# Single and combined replacements in a minibinder for a DUF7079 domain-containing protein

The target is a DUF7079 domain-containing protein from *Malaciobacter molluscorum*.

Target sequence: MNNDDQLKMWRALSDLFLDTEIEDYIYKYVARTVSECGLSLAEAEEILWYEVYPVLEGNLRIITGVWEGWSDSWLLQNLPAPVRPNSIHGDPSIIKEIKRCWQCVTEAYESQNV

Starting binder, the first incumbent: QMSPELQELKAEVGRVAKDMAAGDRTLSKSERKAKLKSLLKRVKKQPDGYYAAKLISRIKRLLKRLQ

Predicted complex (target, then binder):
């Protein structure tokens, strides 16, 4: 995956962490981005949990979280070179919500690729 | 490209969110809920578009936090 596709994937996945209600058009946008980047759902889910979630999950724990989006430069500066942890840590309720969002993305992806 | 009207609505939503978070506490929970519901109606009267849709989704999130 080239640098442009990586940034596109980071931008799309970051929308799941905005301090807004996450509407169906977001799930469709994420699913479309997975396809445009030439990724499988499994590959995109690895980026979600190992690259995006560790940096952005805290935005879901505060009332005044980012809700308009992160800039491309912020994403490039702040999303990590991946250190691949052995397990996913954090608040169980947030993990459950992100899993629910990912299921919605998966359903949108399968609908778009029928 | 946000209209002046939508910019003002965004600022009003921001003030309610700040009150909820910062402990300014000038409004009761029921007053915050009523204010957010009024703001939601006013944003929905704006022309459809990206910024209005995002602000609607933000207001819905804040209302959920007050439940």
């Amino acid at each position: 995956m080239n640098n442009d596709d990586q940034l596109k994937m980071w931008r799309a996945l970051s929308d799941l962490f905005l301090d807004t209600e996450i509407e169906d058009y977001i799930y469709k946008y994420v699913a479309r981005t997975v396809s445009e980047c030439g990724l499988s759902l499994a590959e995109a889910e690895e980026i979600l949990w190992y690259e995006v979630y560790p940096v952005l999950e805290g935005n879901l724990r505060i009332i005044t979280g980012v809700w308009e989006g992160w800039s491309d430069s912020w994403l490039l500066q702040n999303l990590p070179a991946p250190v691949r942890p052995n397990s996913i840590h954090g608040d169980p309720s947030i993990i459950k919500e992100i899993k629910r969002c990912w299921q919605c993305v998966t359903e949108a992806y399968e609908s778009q690729n029928v | 490209q946000m209209s002046p009207e939508l910019q003002e609505l965004k600022a009003e939503v921001g003030r309610v969110a700040k009150d909820m978070a910062a402990g300014d506490r000038t409004l009761s929970k029921s007053e915050r809920k009523a204010k957010l519901k009024s703001l939601l109606k006013r944003v929905k009267k704006q022309p459809d578009g990206y910024y209005a849709a995002k602000l609607i989704s933000r207001i819905k999130r804040l209302l959920k936090r007050l439940q």

The structures are computed models, and every effect on binding described here comes from a computed interface score, not from an experiment.

## p.Lys64Gln

Next to the incumbent, the p.Lys64Gln mutant was predicted to bind the target worse. Residue 64 lies on the binder's third helix, where Lys64 formed a salt bridge with the target's Glu21. Gln64 made no lasting contact with the target. Glutamine is polar but uncharged, so the loss of that charge pairing probably explains the decline. The incumbent kept Lys64.

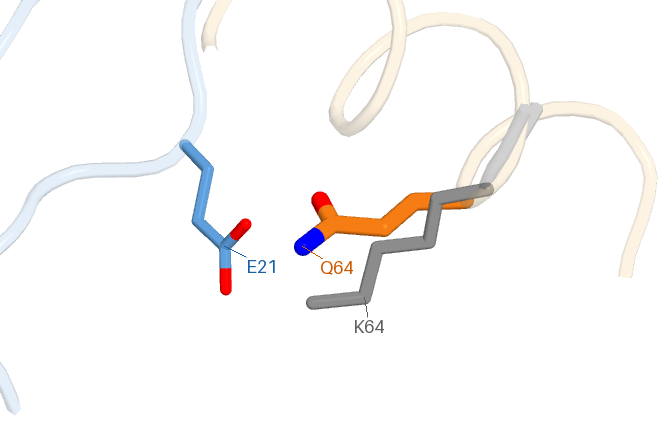
Close-up of p.Lys64Gln near the target's Glu21, with the old side chain in gray, the new one in orange and the target residue in blue. In every panel, a dashed line is a polar contact in that particular model; the description keeps to bonds found in a majority of the models.

## p.Ser57Thr

For p.Ser57Thr, the predicted binding call was weakened relative to the incumbent. Ser57, also on the third helix, packed against the target's Thr20, while its backbone hydrogen-bonded to the backbone of Glu21. With Thr57, the model no longer gave a dependable arrangement. Threonine keeps the hydroxyl but adds a methyl group, and that small increase in bulk may have been unwelcome at such a close contact. Ser57 stayed.

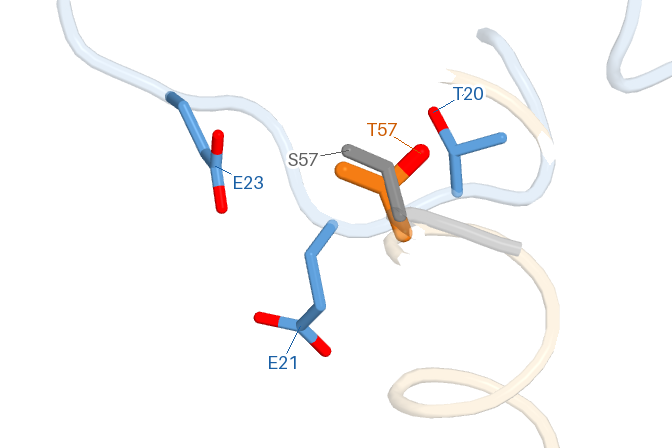
Close-up of p.Ser57Thr with the target's Thr20, Glu21 and Glu23.

## p.Lys60Arg

When introduced into this binder, p.Lys60Arg had almost no predicted effect on binding to the target. Lys60, on the third helix, packed against the target's Glu21 and formed a salt bridge with Glu23. Arg60 did both as well, which fits a swap of one positively charged side chain for another. Elsewhere, the binder's Arg58 lost its packing against Asp19, with no clear change in the overall call. The incumbent was left as it was, with Lys60.

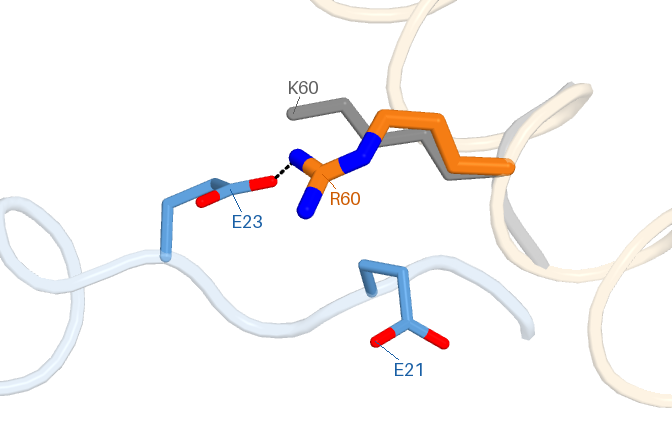
Close-up of p.Lys60Arg with the target's Glu21 and Glu23.

## p.Leu55Lys/p.Arg61Met/p.Lys64Gln

The triple mutant p.Leu55Lys/p.Arg61Met/p.Lys64Gln was evaluated for its effect on binding to the target, and the predicted call was strongly unfavorable. All three residues sit on the third helix. In the incumbent, Leu55 packed against the target's Trp67, Arg61 packed against Asp19 and Thr20 and paired with Asp19's charge, and Lys64 paired with Glu21. None of the new side chains had a reliable modelled position. The set put a charge in a greasy contact and removed two charges facing acidic residues, a plausible reason for the large drop. The shares of the three replacements cannot be separated, and none was carried forward.

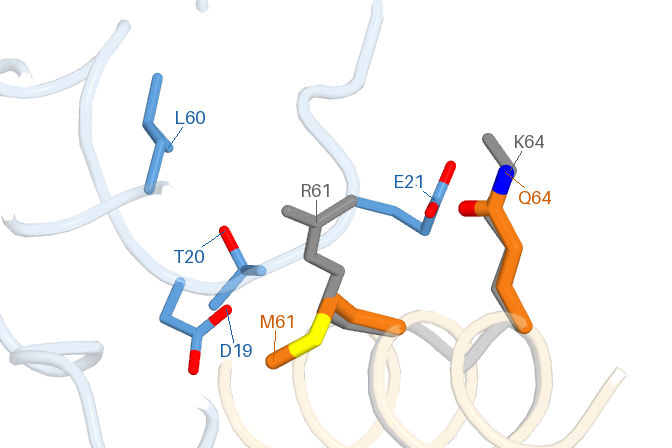
Close-up of p.Arg61Met and p.Lys64Gln, with the mutant laid onto the earlier design's pose, near the target's Asp19, Thr20, Glu21 and Leu60.

## p.Arg58Tyr/p.Leu62Gly/p.Arg65Asp

Here's the takeaway for p.Arg58Tyr/p.Leu62Gly/p.Arg65Asp: predicted binding deteriorated severely. On the third helix, Arg58 had packed against the target's Asp19 and Trp67, formed a salt bridge with Asp19, and hydrogen-bonded to the backbone of Asp19 and Ile63. Arg65 had also paired with Asp19, as well as packing against Ile63 and hydrogen-bonding to the backbone of Ile62. Leu62 made only marginal contact with Ile63. The mutant's pose was too uncertain to read new contacts from. Removing two positive charges near Asp19, one of them in favor of a negative charge, probably contributed, though the mutant does not isolate any replacement. The incumbent stood.

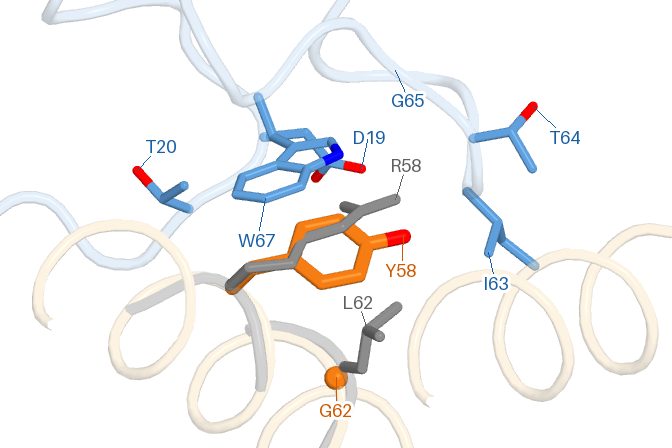
Close-up of p.Arg58Tyr and p.Leu62Gly, with the mutant laid onto the earlier design's pose, near the target's Asp19, Thr20, Ile63, Thr64, Gly65 and Trp67.

## p.Lys10Tyr/p.Leu55Gln/p.Lys64Leu

Once p.Lys10Tyr/p.Leu55Gln/p.Lys64Leu was made, the predicted interaction with the target was badly undermined. Lys10, on the binder's first helix, had packed against the target's Trp67 and paired with Glu68. On the third helix, Leu55 had packed against Trp67 and Lys64 had paired with Glu21. The new side chains could not be placed with confidence. Two lysines that had faced acidic residues were gone, a likely part of the problem, but the combination does not show which change mattered most. All three original residues remained.

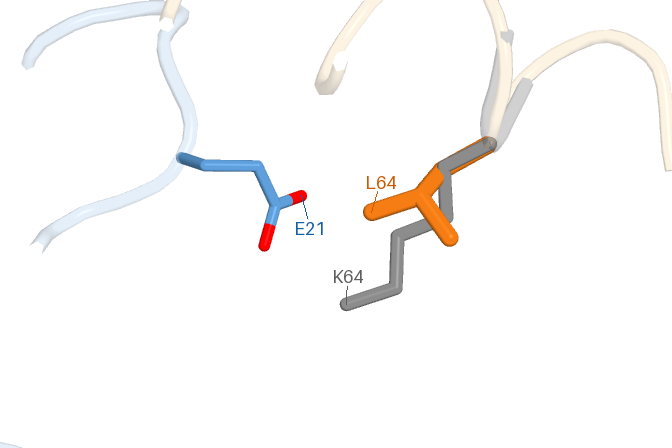
Close-up of p.Lys64Leu, with the mutant laid onto the earlier design's pose, near the target's Glu21.

## p.Arg61Tyr

Next to the incumbent, the p.Arg61Tyr mutant was predicted to bind the target far worse. This replacement stood alone, so the effect belongs to position 61. Arg61 had packed against the target's Asp19 and Thr20 and formed a salt bridge with Asp19. Tyr61 had no trustworthy modelled placement. Tyrosine offers an aromatic ring but normally no positive charge, so it probably could not replace the pairing with Asp19. Arg61 was retained.

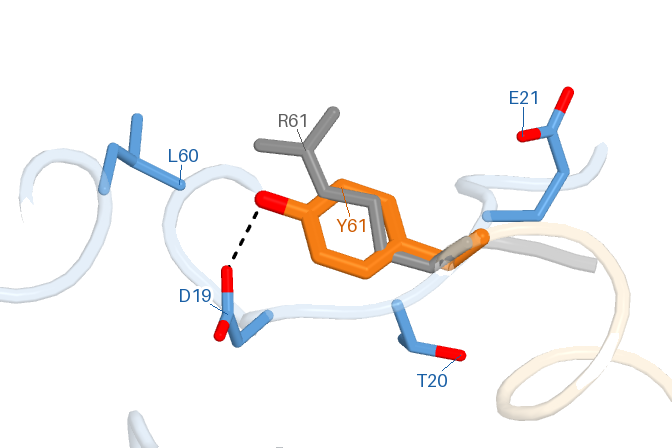
Close-up of p.Arg61Tyr with the target's Asp19, Thr20, Glu21 and Leu60.

## p.Lys10Ala/p.Leu55Gln/p.Arg61Lys

For p.Lys10Ala/p.Leu55Gln/p.Arg61Lys, the predicted binding call was greatly weakened relative to the incumbent. Lys10 had touched the target's Trp67 and paired with Glu68, Leu55 had packed against Trp67, and Arg61 had engaged Asp19 and Thr20. None of their successors settled into a convincing position. Alanine is small and uncharged, and glutamine is more polar than leucine, so support around Trp67 and Glu68 may have suffered. Lysine at 61 kept the positive charge, but its own effect is hidden by the other two changes. The incumbent was unchanged.

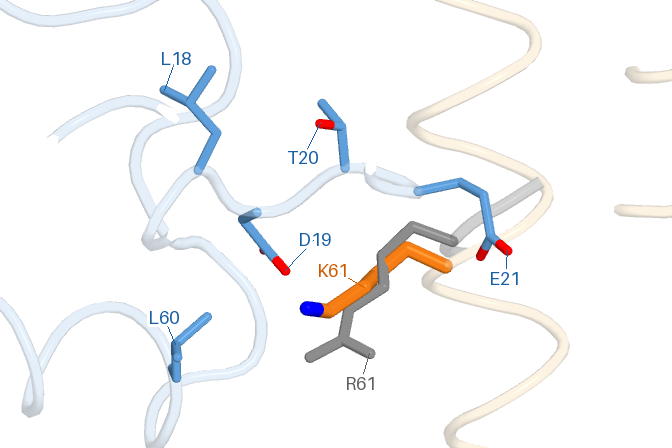
Close-up of p.Arg61Lys with the target's Leu18, Asp19, Thr20, Glu21 and Leu60.

## p.Lys64Arg

When introduced into this binder, p.Lys64Arg improved predicted binding to the target. Like Lys64, Arg64 formed a salt bridge with the target's Glu21. The binder's neighboring Arg61 gained a salt bridge with Glu21 and a hydrogen bond to the backbone of Thr20. Arginine keeps the positive charge that glutamine lacked here, and the additional Arg61 contacts may account for the gain over lysine. This mutant became the new incumbent, carrying Arg64.

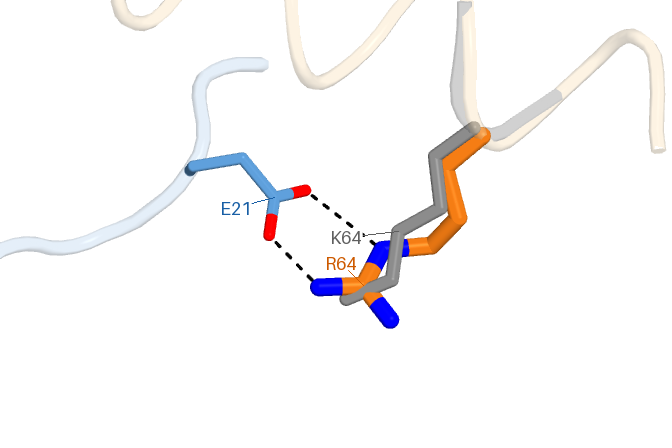
Close-up of p.Lys64Arg with the target's Glu21.

## p.Arg65Gln

p.Arg65Gln was evaluated for its effect on binding to the target, and the predicted call was strongly unfavorable. Arg65 had formed a salt bridge with the target's Asp19, hydrogen-bonded to the backbone of Ile62 and packed against Ile63. Gln65 kept only marginal contact with these three residues, and Arg61 lost its recently gained contacts with Thr20 and Glu21. Glutamine is shorter and uncharged, which probably left it a poor substitute. The incumbent kept Arg65.

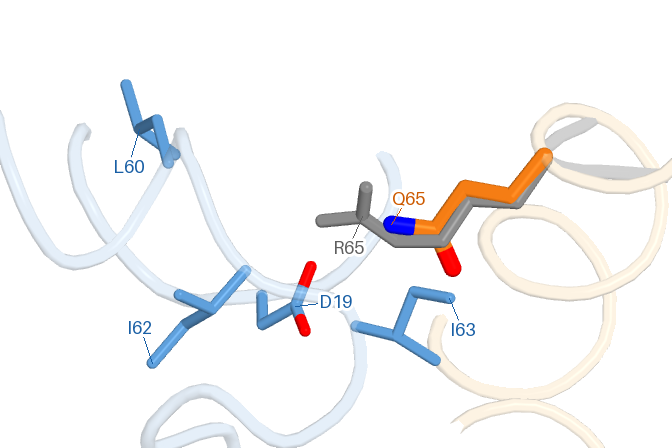
Close-up of p.Arg65Gln with the target's Asp19, Leu60, Ile62 and Ile63.

## p.Lys54Arg/p.Arg64Met/p.Arg65Leu

Here's the takeaway for p.Lys54Arg/p.Arg64Met/p.Arg65Leu: predicted binding deteriorated severely. On the third helix, Lys54 had packed against the target's Trp67 and Glu68 and hydrogen-bonded to their backbones. Arg64 had paired with Glu21, while Arg65 had engaged Asp19, Ile62 and Ile63. The model gave no dependable positions for the replacements. Methionine and leucine cannot supply the positive charges that had faced Glu21 and Asp19, a likely contributor. The effect of Arg54 itself remains unresolved. Nothing was carried forward.

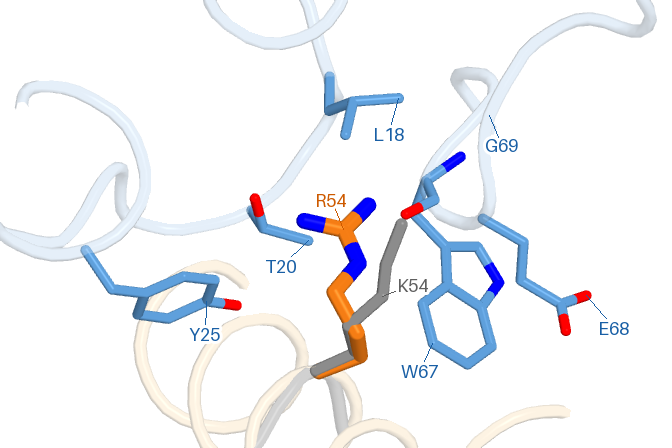
Close-up of p.Lys54Arg, with the mutant laid onto the earlier design's pose, near the target's Leu18, Thr20, Tyr25, Trp67, Glu68 and Gly69.

## p.Arg58His

Once p.Arg58His was made, the predicted interaction with the target was strengthened. His58 gave up arginine's salt bridge with the target's Asp19, but it still packed against Asp19 and Trp67 and hydrogen-bonded to the backbone of Asp19. Elsewhere in the binder, Arg65 gained a hydrogen bond to the backbone of Ile63, while Lys54 lost one to the backbone of Trp67. This mixed exchange does not fully explain the improvement. The mutant became the incumbent, now with His58 and Arg64.

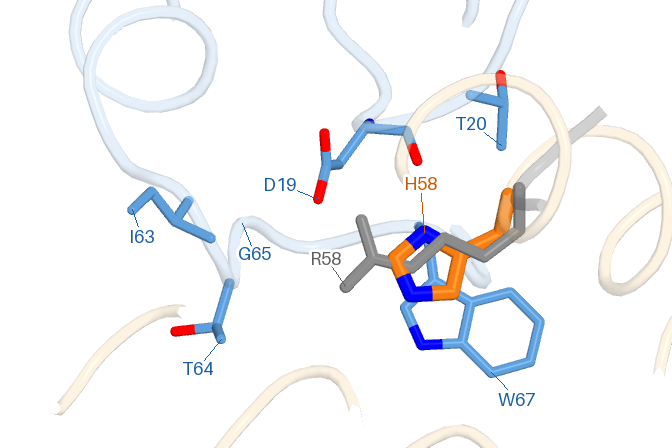
Close-up of p.Arg58His with the target's Asp19, Thr20, Ile63, Thr64, Gly65 and Trp67.

## p.Ser30Ala

Next to the incumbent, the p.Ser30Ala mutant was predicted to bind the target about equally well. Residue 30 is on the binder's second helix, and neither serine nor alanine made a lasting contact with the target. Losing a hydroxyl there probably mattered little because the position lies outside the modelled contacts. Ser30 remained in the incumbent.

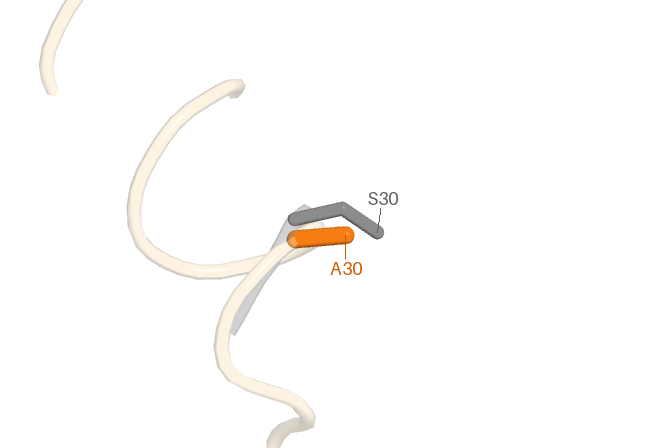
Close-up of p.Ser30Ala, where no target residue is close enough to be drawn.

## p.Gly14Glu/p.Tyr51Lys/p.Lys54Gln

For p.Gly14Glu/p.Tyr51Lys/p.Lys54Gln, the predicted binding call was improved relative to the incumbent. Neither Gly14, on the first helix, nor Tyr51, on the third, had made a lasting contact. Lys51 now formed a salt bridge with the target's Glu68, whereas Glu14 sat near that same residue with a like charge. Lys54 had packed against Leu18 and Trp67; Gln54 packed against Trp67 and Glu68 and hydrogen-bonded to the backbone of Glu68. The new contacts at 51 and 54 may have outweighed the likely repulsion at 14, but the credit cannot be divided. All three replacements entered the incumbent.

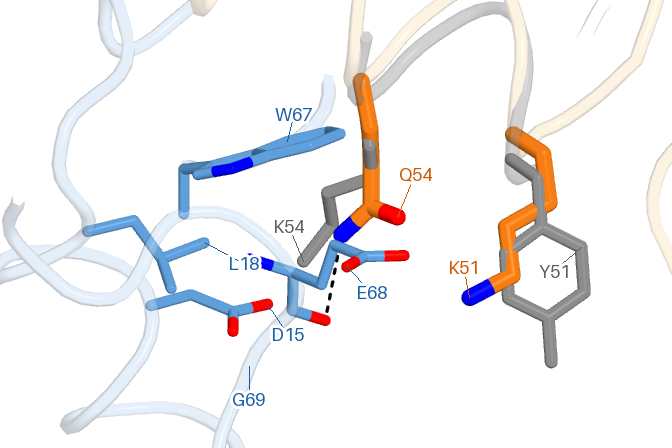
Close-up of p.Lys54Gln and p.Tyr51Lys with the target's Asp15, Leu18, Trp67, Glu68 and Gly69.

## p.Leu55His/p.Arg61Lys/p.Arg64Gln

When introduced into this binder, p.Leu55His/p.Arg61Lys/p.Arg64Gln severely impaired predicted binding to the target. His55 still packed against the target's Trp67, as Leu55 had. Lys61 kept the packing against Thr20 but lost Arg61's salt bridges with Asp19 and Glu21 and its hydrogen bond to the backbone of Thr20. Gln64 lost the pairing with Glu21, and His58 no longer packed against Asp19. The lost charge pairings probably weighed heavily, although the replacements were not tested separately here. The incumbent stayed in place.

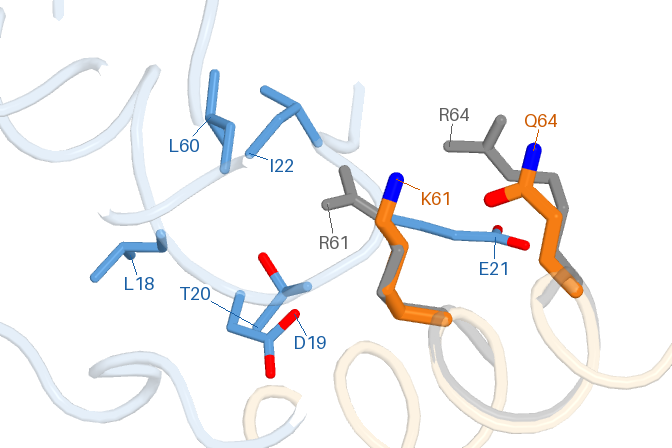
Close-up of p.Arg61Lys and p.Arg64Gln with the target's Leu18, Asp19, Thr20, Glu21, Ile22 and Leu60.

## p.His58Trp

p.His58Trp was evaluated for its effect on binding to the target, and the predicted call was unfavorable. Trp58 still packed against the target's Trp67 but lost both the packing against Asp19 and the hydrogen bond to its backbone. On the first helix, the binder's Ala21 also lost its packing against Ile63. Tryptophan is bulkier and less polar than histidine, which may suit the Trp67 side of this site but not the Asp19 side. His58 was kept.

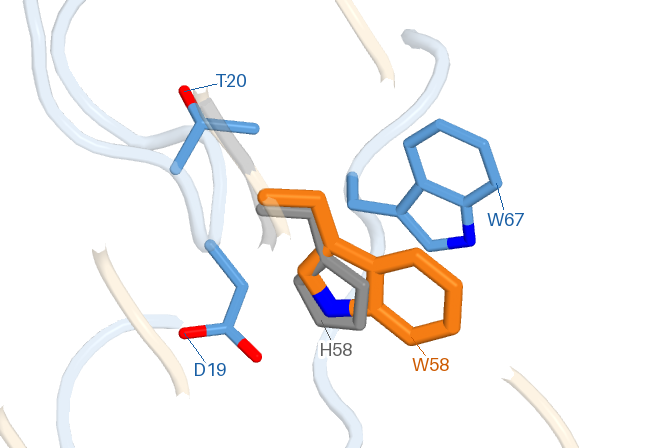
Close-up of p.His58Trp with the target's Asp19, Thr20 and Trp67.

## The overall best design

The best design combined p.Gly14Glu, p.Tyr51Lys, p.Lys54Gln, p.Arg58His and p.Lys64Arg. It was predicted to bind far better than the starting binder, with a confident modelled interface.

Best design: QMSPELQELKAEVERVAKDMAAGDRTLSKSERKAKLKSLLKRVKKQPDGYKAAQLISHIKRLLRRLQ

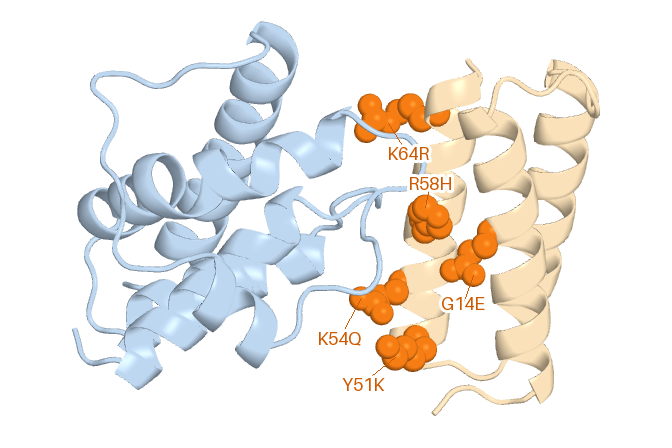
The whole complex, with the target in pale blue, the binder in pale orange and the side chains that differ from the start shown as orange spheres.

## What this target wants from a binder

The predictions favor a third helix rich in positive charge, facing the target's acidic Asp19, Glu21 and Glu23. Arginine is the best-supported choice at 61 and 65: a single change to tyrosine at 61 or glutamine at 65 was heavily penalized. At 64, arginine was favored over lysine, and lysine over glutamine. At 60, lysine and arginine were nearly interchangeable.

Charge is not the whole story. Position 58 favored histidine over both arginine and tryptophan, suggesting a polar side chain that can touch Asp19 and Trp67 together. Position 57 favored serine over the slightly larger threonine.

Around Trp67 and Glu68, the evidence is less direct. Leu55 and Lys10 look worth keeping, but they were replaced only within combinations that fared far worse. Lys51 and Gln54 arrived together with Glu14 in a favorable mutant, so their separate values are unknown, and Glu14's closeness to Glu68 is a reason for caution. Position 30, away from the interface, appears tolerant of alanine.

The changes to avoid first are those that strip positive charge from 61, 64 or 65.